The target was the bacterial peptide methionine sulfoxide reductase MsrB: MKKIDKPDEYWQEHLTDEQYHICRLRGTELPFSGTLLHHRESGNYLCTCCKTPLFSHQNKYDSGCGWPSFDAPLSADVIRYLPDDSHGMQRTEIRCAACDSHLGHVFEDGPAATTGERYCVNSVSLYFRGDSVS

The starting design was a 93-residue minibinder: DIFKLLELLKEAMEKFQDEFLEFLEGGLSRETIERFRERTRKMEEEFEEALEELEKQVKTKKERKAFERFMAMFFAMFEYMKYKLKKLARRLQ

Predicted structure:
């Protein structure tokens, strides 16, 4: 997969302040506030920054955690995984593998019937593209 | 019961989040923003104290997971509120 290597000034100019705070500075949106939290339409969820497809609606589920949740990405190659020890917790940060945008975290408390994984992702880090896009 | 206590804390957090969203819709001034920043700091301290006491009651892996889910929510809410309030304060200087 091709990397997208842009300086911080590019992202500051092309993202809203909130998008920049969350996607580039590793902020997190308020729980239960995201526009995609209850979104159920058929389609794909793309990286807000670079538009790389990251998740499918087929993998989206209601976890009750306060953020959009997916049990798998479209491919392991589109996600970069990093350890995160912040706040005395041991979590795994997830980023867009193409542009390094912060997405959120992945946990092992997902649905046992499928993958057992919960990709917990900020709505602000995603752009939804419906299947009937032309 | 730690799960019941976590639920009560979640309800209190949701109530404060509603207060914050209502504050954002009101008339903003340097004085009202600074007052809300102080209220936010005070609320964060109260939650931190409650969480410290609650953590002492965490014994099982299931309880630890529930506690850590709440901690993630707690940090996300207060970090975002502090970011937003700081940004608003800069605009009115």
């Amino acid at each position: 997969m091709k990397k997208i290597d842009k300086p911080d000034e590019y992202w500051q100019e092309h993202l809203t302040d909130e998008q920049y705070h969350i996607c580039r500075l590793r902020g997190t949106e308020l729980p239960f506030s995201g526009t995609l939290l209850h979104h159920r339409e058929s389609g794909n969820y793309l990286c807000t920054c670079c538009k790389t497809p990251l998740f499918s609606h087929q993998n989206k589920y209601d976890s009750g955690c306060g953020w959009p949740s997916f049990d798998a990405p479209l491919s392991a190659d589109v996600i970069r995984y990093l350890p995160d020890d912040s706040h005395g917790m041991q979590r795994t940060e997830i980023r867009c593998a193409a542009c390094d945008s912060h997405l959120g975290h992945v946990f092992e408390d997902g649905p046992a019937a499928t993958t057992g994984e919960r990709y917990c992702v900020n709505s602000v880090s995603l752009y939804f593209r419906g299947d009937s896009v032309s | 019961d730690i799960f019941k206590l976590l639920e009560l804390l979640k309800e209190a957090m949701e109530k404060f989040q509603d207060e914050f969203l209502e504050f954002l819709e009101g008339g903003l001034s340097r004085e009202t923003i600074e007052r809300f920043r102080e209220r936010t700091r005070k609320m964060e301290e109260e939650f931190e104290e409650a969480l410290e006491e609650l953590e002492k009651q965490v014994k099982t892996k299931k309880e630890r997971k529930a506690f850590e889910r709440f901690m993630a929510m707690f940090f996300a809410m207060f970090e975002y509120m502090k970011y937003k309030l700081k940004k608003l304060a800069r605009r009115l200087q």

The site spanned a target helix bearing Asp17, Glu18 and His21, loops contributing Thr28, Leu30, Pro31, Trp67, His87, Met89 and Asp109, and strands bearing Arg91, His105 and Phe107. The binder met it mainly with helix 3, while Gln17 and Phe20 of helix 1 rested on the target's Leu30.

Every structure and outcome here was computed, and none came from an assay. Each candidate carried mutations in the binder and was compared with the parent, the best design up to that point.

## Candidate 1

With p.Glu14Lys, p.Ala72Leu and p.Ala76Leu on the binder, predicted binding went down. Lys14 reached the target's Phe32, Leu72 settled against its Met89 and Arg91, and Leu76 kept alanine's partners, target Thr28 and Trp67. The added contacts did not explain the loss, though leucine may have crowded position 76.

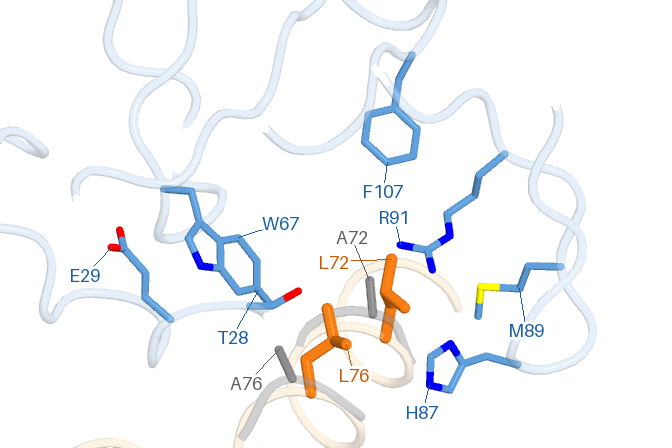
Mutations p.Ala76Leu and p.Ala72Leu near target Thr28, Trp67, Met89 and Arg91, with old side chains gray, new ones orange and the target blue. In every panel, a dashed line is a polar contact in that particular model; a bond that most other predictions lack is treated as absent in the text.

## Candidate 2

The prediction was that p.Phe75Arg weakened binding. Phenylalanine had lain against target His87 and Met89, whereas arginine kept only His87. A charged side chain was probably a poor partner for the greasy methionine.

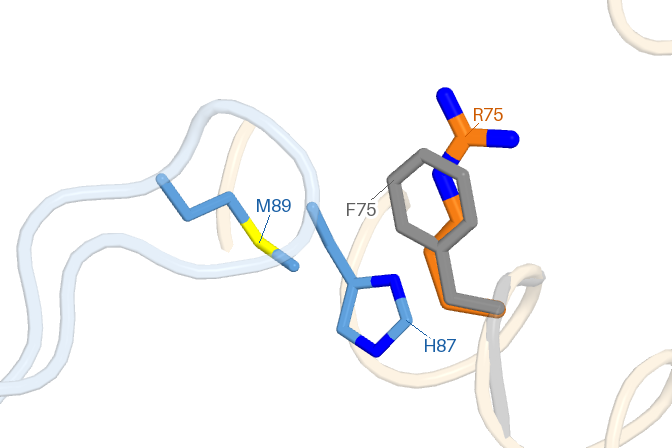
Mutation p.Phe75Arg beside target His87 and Met89.

## Candidate 3

Introduced together, p.Phe20Trp, p.Glu68Asp and p.Ala76Arg severely impaired modelled binding. No reliable placement emerged, so new contacts could not be read. In the parent, Phe20 had touched target Leu30, Glu68 had grazed Met89, and Ala76 had sat against Thr28 and Trp67. Bulk and charge at 76 were plausible, unproven causes.

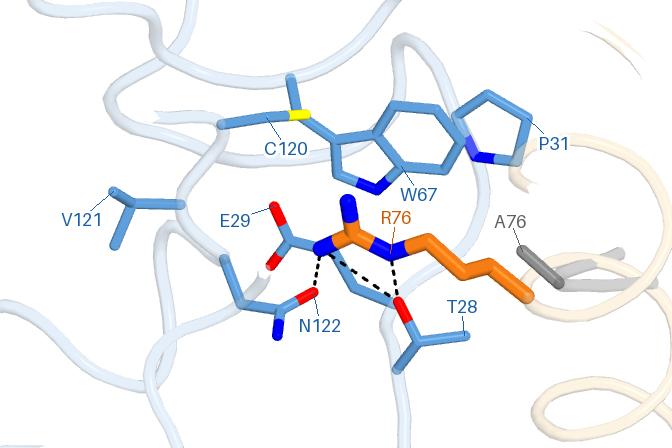
Mutation p.Ala76Arg near target Thr28, Pro31 and Trp67.

## Candidate 4

With p.Ala72Tyr and p.Met73Gln, the binder's predicted hold tightened, and this became the parent. Where alanine had hardly reached the target, Tyr72 lay against its Trp67, Arg91, His105 and Phe107 and hydrogen-bonded to His105. Gln73 preserved methionine's contacts with target Pro31 and Trp67, adding a hydrogen bond to the Cys65 backbone. Filling an aromatic hollow and pairing an amide with backbone could both have helped.

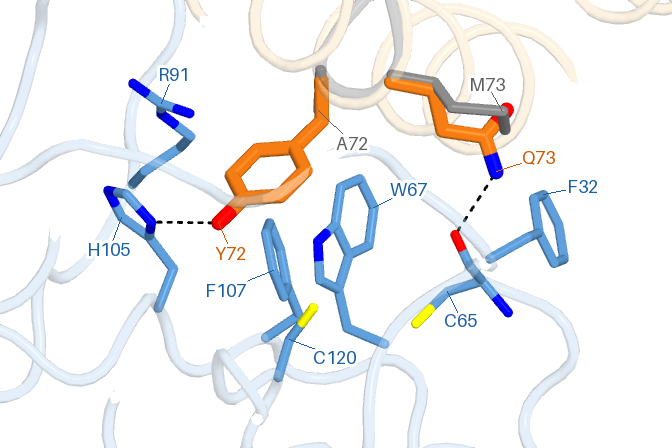
Mutations p.Ala72Tyr and p.Met73Gln among target Cys65, Trp67, Arg91, His105 and Phe107.

## Candidate 5

For p.Arg69Leu with p.Gln73Asp, computed binding fell sharply, leaving no trustworthy arrangement of the complex. Arg69 had formed a salt bridge with target Asp109, which leucine could not replace. Aspartate, shorter than Gln73 and lacking its hydrogen-bond donor, may have suited the target's Cys65 backbone and Trp67 poorly.

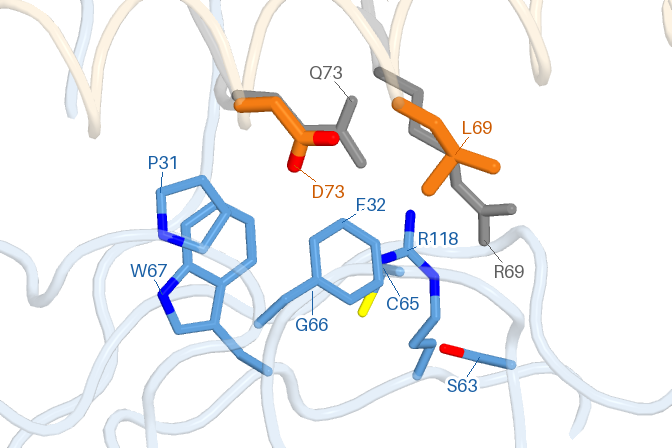
Mutations p.Gln73Asp and p.Arg69Leu near target Pro31, Cys65, Trp67 and Arg118.

## Candidate 6

The model suggested that p.Met13Arg strengthened binding, and it was carried forward. Methionine had made no lasting contact, while arginine leaned on target Pro31. Its long stem may have extended the packing while its charged tip stayed in water.

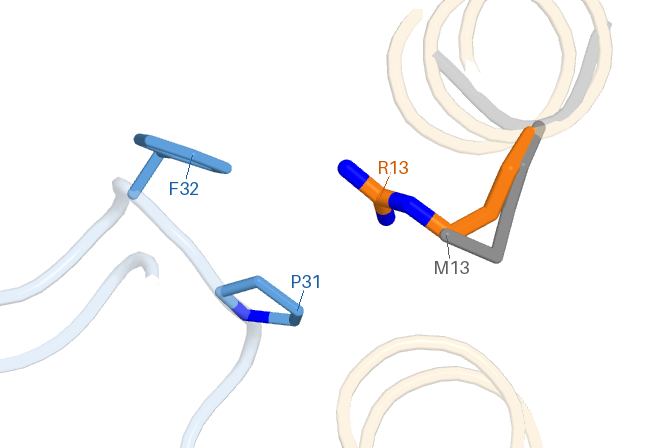
Mutation p.Met13Arg beside target Pro31 and Phe32.

## Candidate 7

In this binder, p.Arg69Gly and p.Lys87Gln had little effect on predicted binding, so the parent stayed. Glycine gave up arginine's bonds to target Asp109 and the Ser63 backbone, but also removed a positive charge near target Arg118, perhaps in compensation. Gln87 replaced lysine's salt bridge to target Asp17 with a hydrogen bond.

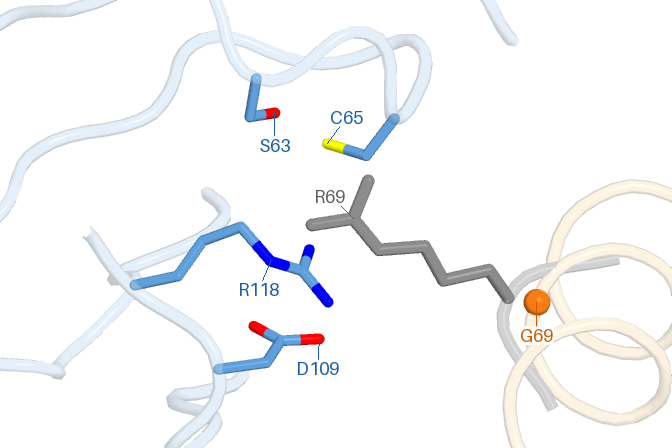
Mutation p.Arg69Gly near target Ser63, Asp109 and Arg118.

## Candidate 8

With p.Leu21Met, the expected hold was essentially unchanged. Both side chains only brushed target Leu30, so exchanging similar hydrophobic residues at this fringe apparently mattered little.

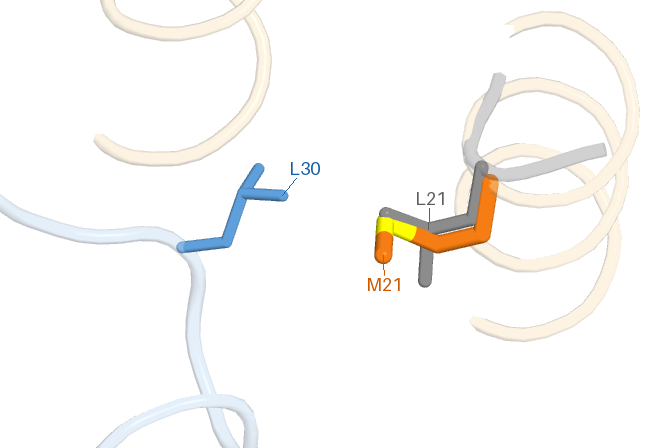
Mutation p.Leu21Met beside target Leu30.

## Candidate 9

With p.Arg13Gln, p.Phe20Glu and p.Lys87Leu on the binder, modelled binding dropped steeply. Gln13 touched target Leu30 and bonded to the Pro31 backbone, a bond that the binder's Gln17 lost. Glu20 abandoned target Leu30, and Leu87 lost target Asp17. Replacing a ring with a charge beside a hydrophobic residue looked costly, though it was never tested alone.

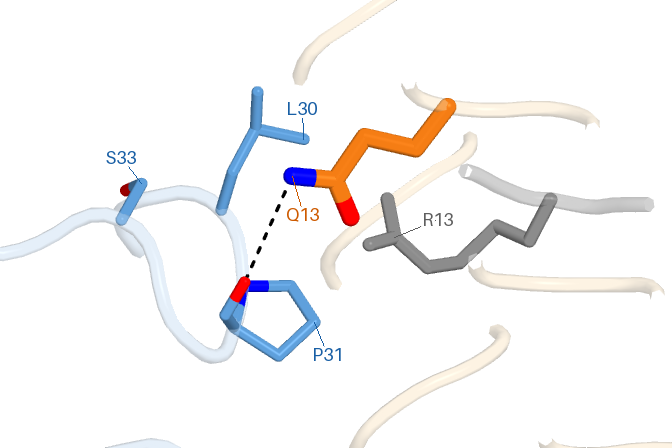
Mutation p.Arg13Gln near target Leu30 and Pro31, with the old binder laid onto the new pose.

## Candidate 10

By the calculation, p.Tyr72Phe left binding about the same. The ring still met target Trp67, Arg91, His105 and Phe107, but the hydrogen bond to His105 was gone. That suggested the ring mattered more than the hydroxyl. The parent kept tyrosine.

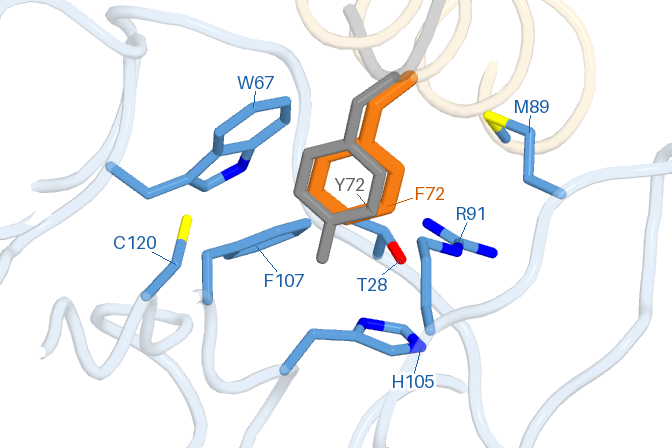
Mutation p.Tyr72Phe among target Trp67, Arg91, His105 and Phe107.

## Candidate 11

Once introduced, p.Gln17Met and p.Arg69Leu greatly impaired predicted binding. Met17 touched target Pro31 but lost glutamine's backbone bond there and its contact with Leu30, while the binder's Arg13 and Phe20 also let go. Leu69 traded arginine's polar bonds for contact with target Cys65. Since glycine had been tolerated at 69, a dislodged helix 1 seemed likelier, although leucine itself could have contributed.

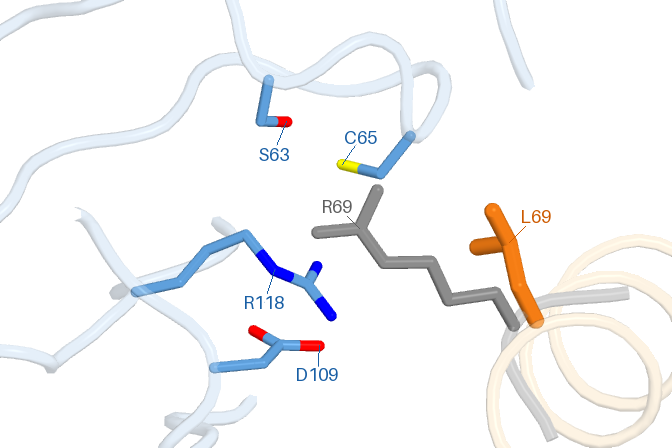
Mutation p.Arg69Leu near target Ser63, Cys65, Asp109 and Arg118.

## Candidate 12

With p.Gln17Phe, p.Leu21Val and p.Phe75Trp, the computed hold loosened greatly. Trp75 retained target His87 and Met89, and Val21 lost only a marginal contact. Phe17 stayed on target Leu30 but could not bond to the Pro31 backbone. The binder's Arg13 and Phe20 detached again, and its Tyr80 lost a bond to target Glu18. The recurrence suggested that Gln17 anchored helix 1.

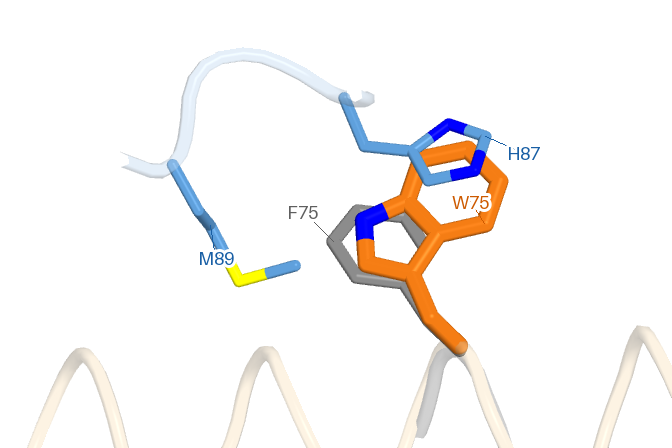
Mutation p.Phe75Trp beside target His87 and Met89.

## Candidate 13

For p.Glu79Pro, predicted binding was flat. Glutamate's hydrogen bond to target His87 vanished, apparently at little cost. Proline usually disrupts helices, and the contacts did not explain this tolerance.

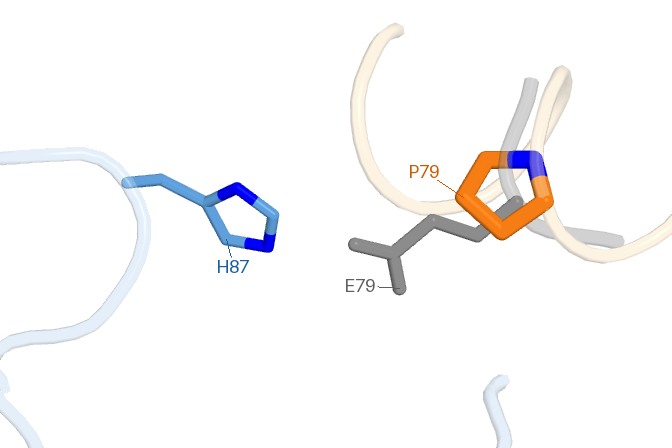
Mutation p.Glu79Pro near target His87.

## Candidate 14

The forecast was that p.Arg69Gln left binding much as before. Glutamine exchanged arginine's links to target Ser63 and Asp109 for a bond to the Gly64 backbone and contact with Cys65. The binder's Tyr72 shifted from target Trp67 and His105 toward Met89. Again the salt bridge appeared dispensable.

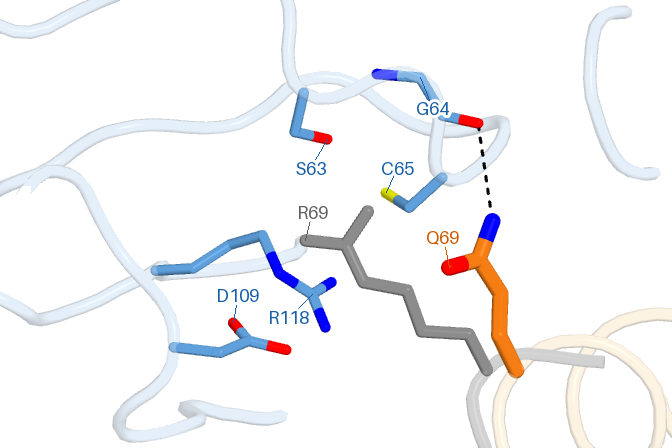
Mutation p.Arg69Gln near target Ser63, Gly64, Cys65 and Asp109.

## Candidate 15

Placed in this binder, p.Ala76Ser and p.Tyr83Asn badly impaired modelled binding. Ser76 still touched target Thr28 and Trp67, and Asn83 kept target His21, adding a hydrogen bond, while the binder's Tyr80 lost its bond to target Glu18. These changes hardly explained so large a fall. Burying a hydroxyl at 76 or removing the ring at 83 might have been responsible.

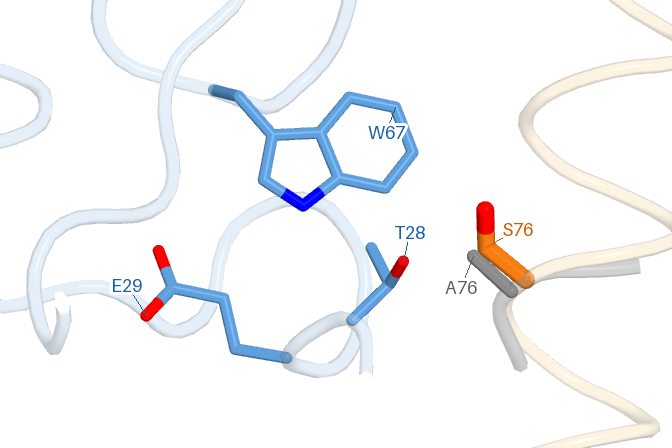
Mutation p.Ala76Ser beside target Thr28 and Trp67.

## Candidate 16

With p.Glu68Lys, the predicted hold scarcely changed. Glutamate had skimmed target Met89, and lysine made no steady contact. The binder's Tyr72 slid from target Trp67 toward Met89, losing its hydrogen bond, and its Arg13 left target Pro31, so that contact may not fully explain arginine's earlier benefit.

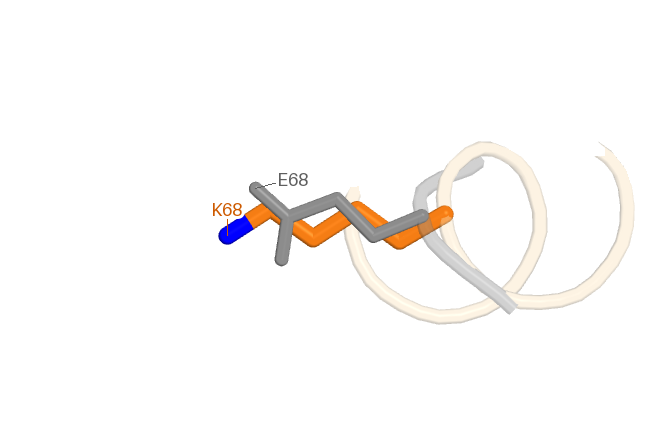
Mutation p.Glu68Lys, with no target residue close enough to draw.

## Candidate 17

With p.Lys65Ile, p.Tyr80Asn and p.Tyr83Trp on the binder, predicted binding went up, and all were retained. Ile65 rested on target Asp109, which lysine had only grazed. Asn80 kept target Leu30 but exchanged tyrosine's bond to Glu18 for one to the Thr28 backbone. Trp83 spread beyond target His21 onto Asp17 and Glu18. The binder's Lys84 gained a salt bridge to target Glu18, and its Arg69 a bond to the target's Asp109 backbone. Shrinking position 80 may have made room for the larger ring, but no mutation was isolated.

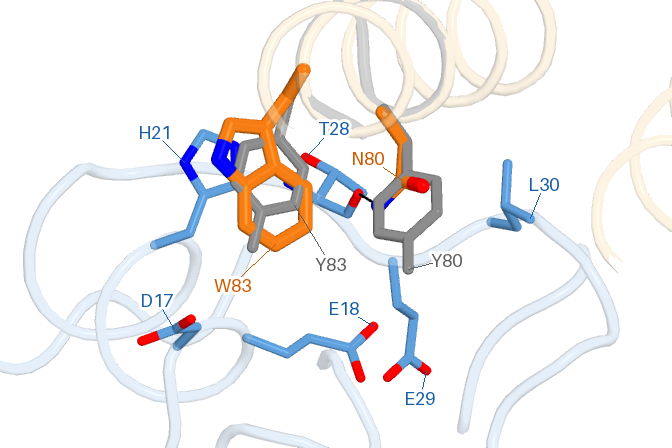
Mutations p.Tyr80Asn and p.Tyr83Trp near target Asp17, Glu18, His21, Thr28 and Leu30.

## The resulting design

Candidate 17 was the best overall, with a confidently modelled interface and far better predicted binding than the start. It carried p.Met13Arg, p.Lys65Ile, p.Ala72Tyr, p.Met73Gln, p.Tyr80Asn and p.Tyr83Trp.

Its sequence was: DIFKLLELLKEAREKFQDEFLEFLEGGLSRETIERFRERTRKMEEEFEEALEELEKQVKTKKERIAFERFMYQFFAMFENMKWKLKKLARRLQ

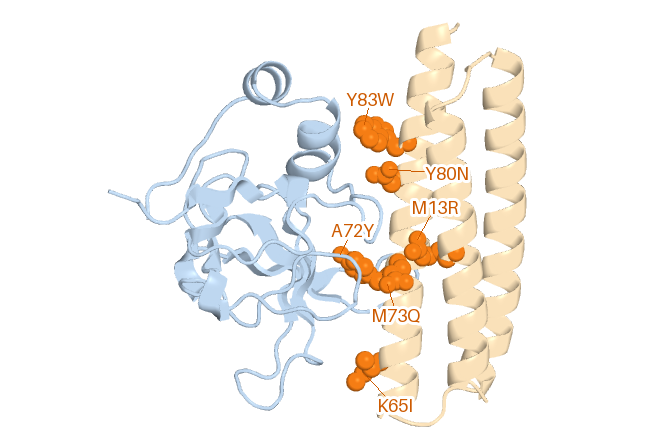
The final complex, target pale blue and binder pale orange, with side chains that differ from the start as orange spheres.

The predictions favored aromatic residues along binder helix 3: tyrosine or phenylalanine at 72 among target Trp67, Arg91, His105 and Phe107, phenylalanine at 75 against target Met89, and tryptophan at 83 over target His21. They also favored amides bonded to target backbone, with binder Gln17 at Pro31, Gln73 at Cys65 and Asn80 at Thr28, along with binder Arg13 and Phe20 beside target Pro31 and Leu30. Binder positions 68, 69 and 79 tolerated some changes.

The predictions argued against arginine at binder position 75. Less certainly, since these mutations came in combinations, they argued against replacing the binder's small Ala76, its Gln17 or its Phe20, and against leucine at 69, aspartate at 73 or asparagine at 83.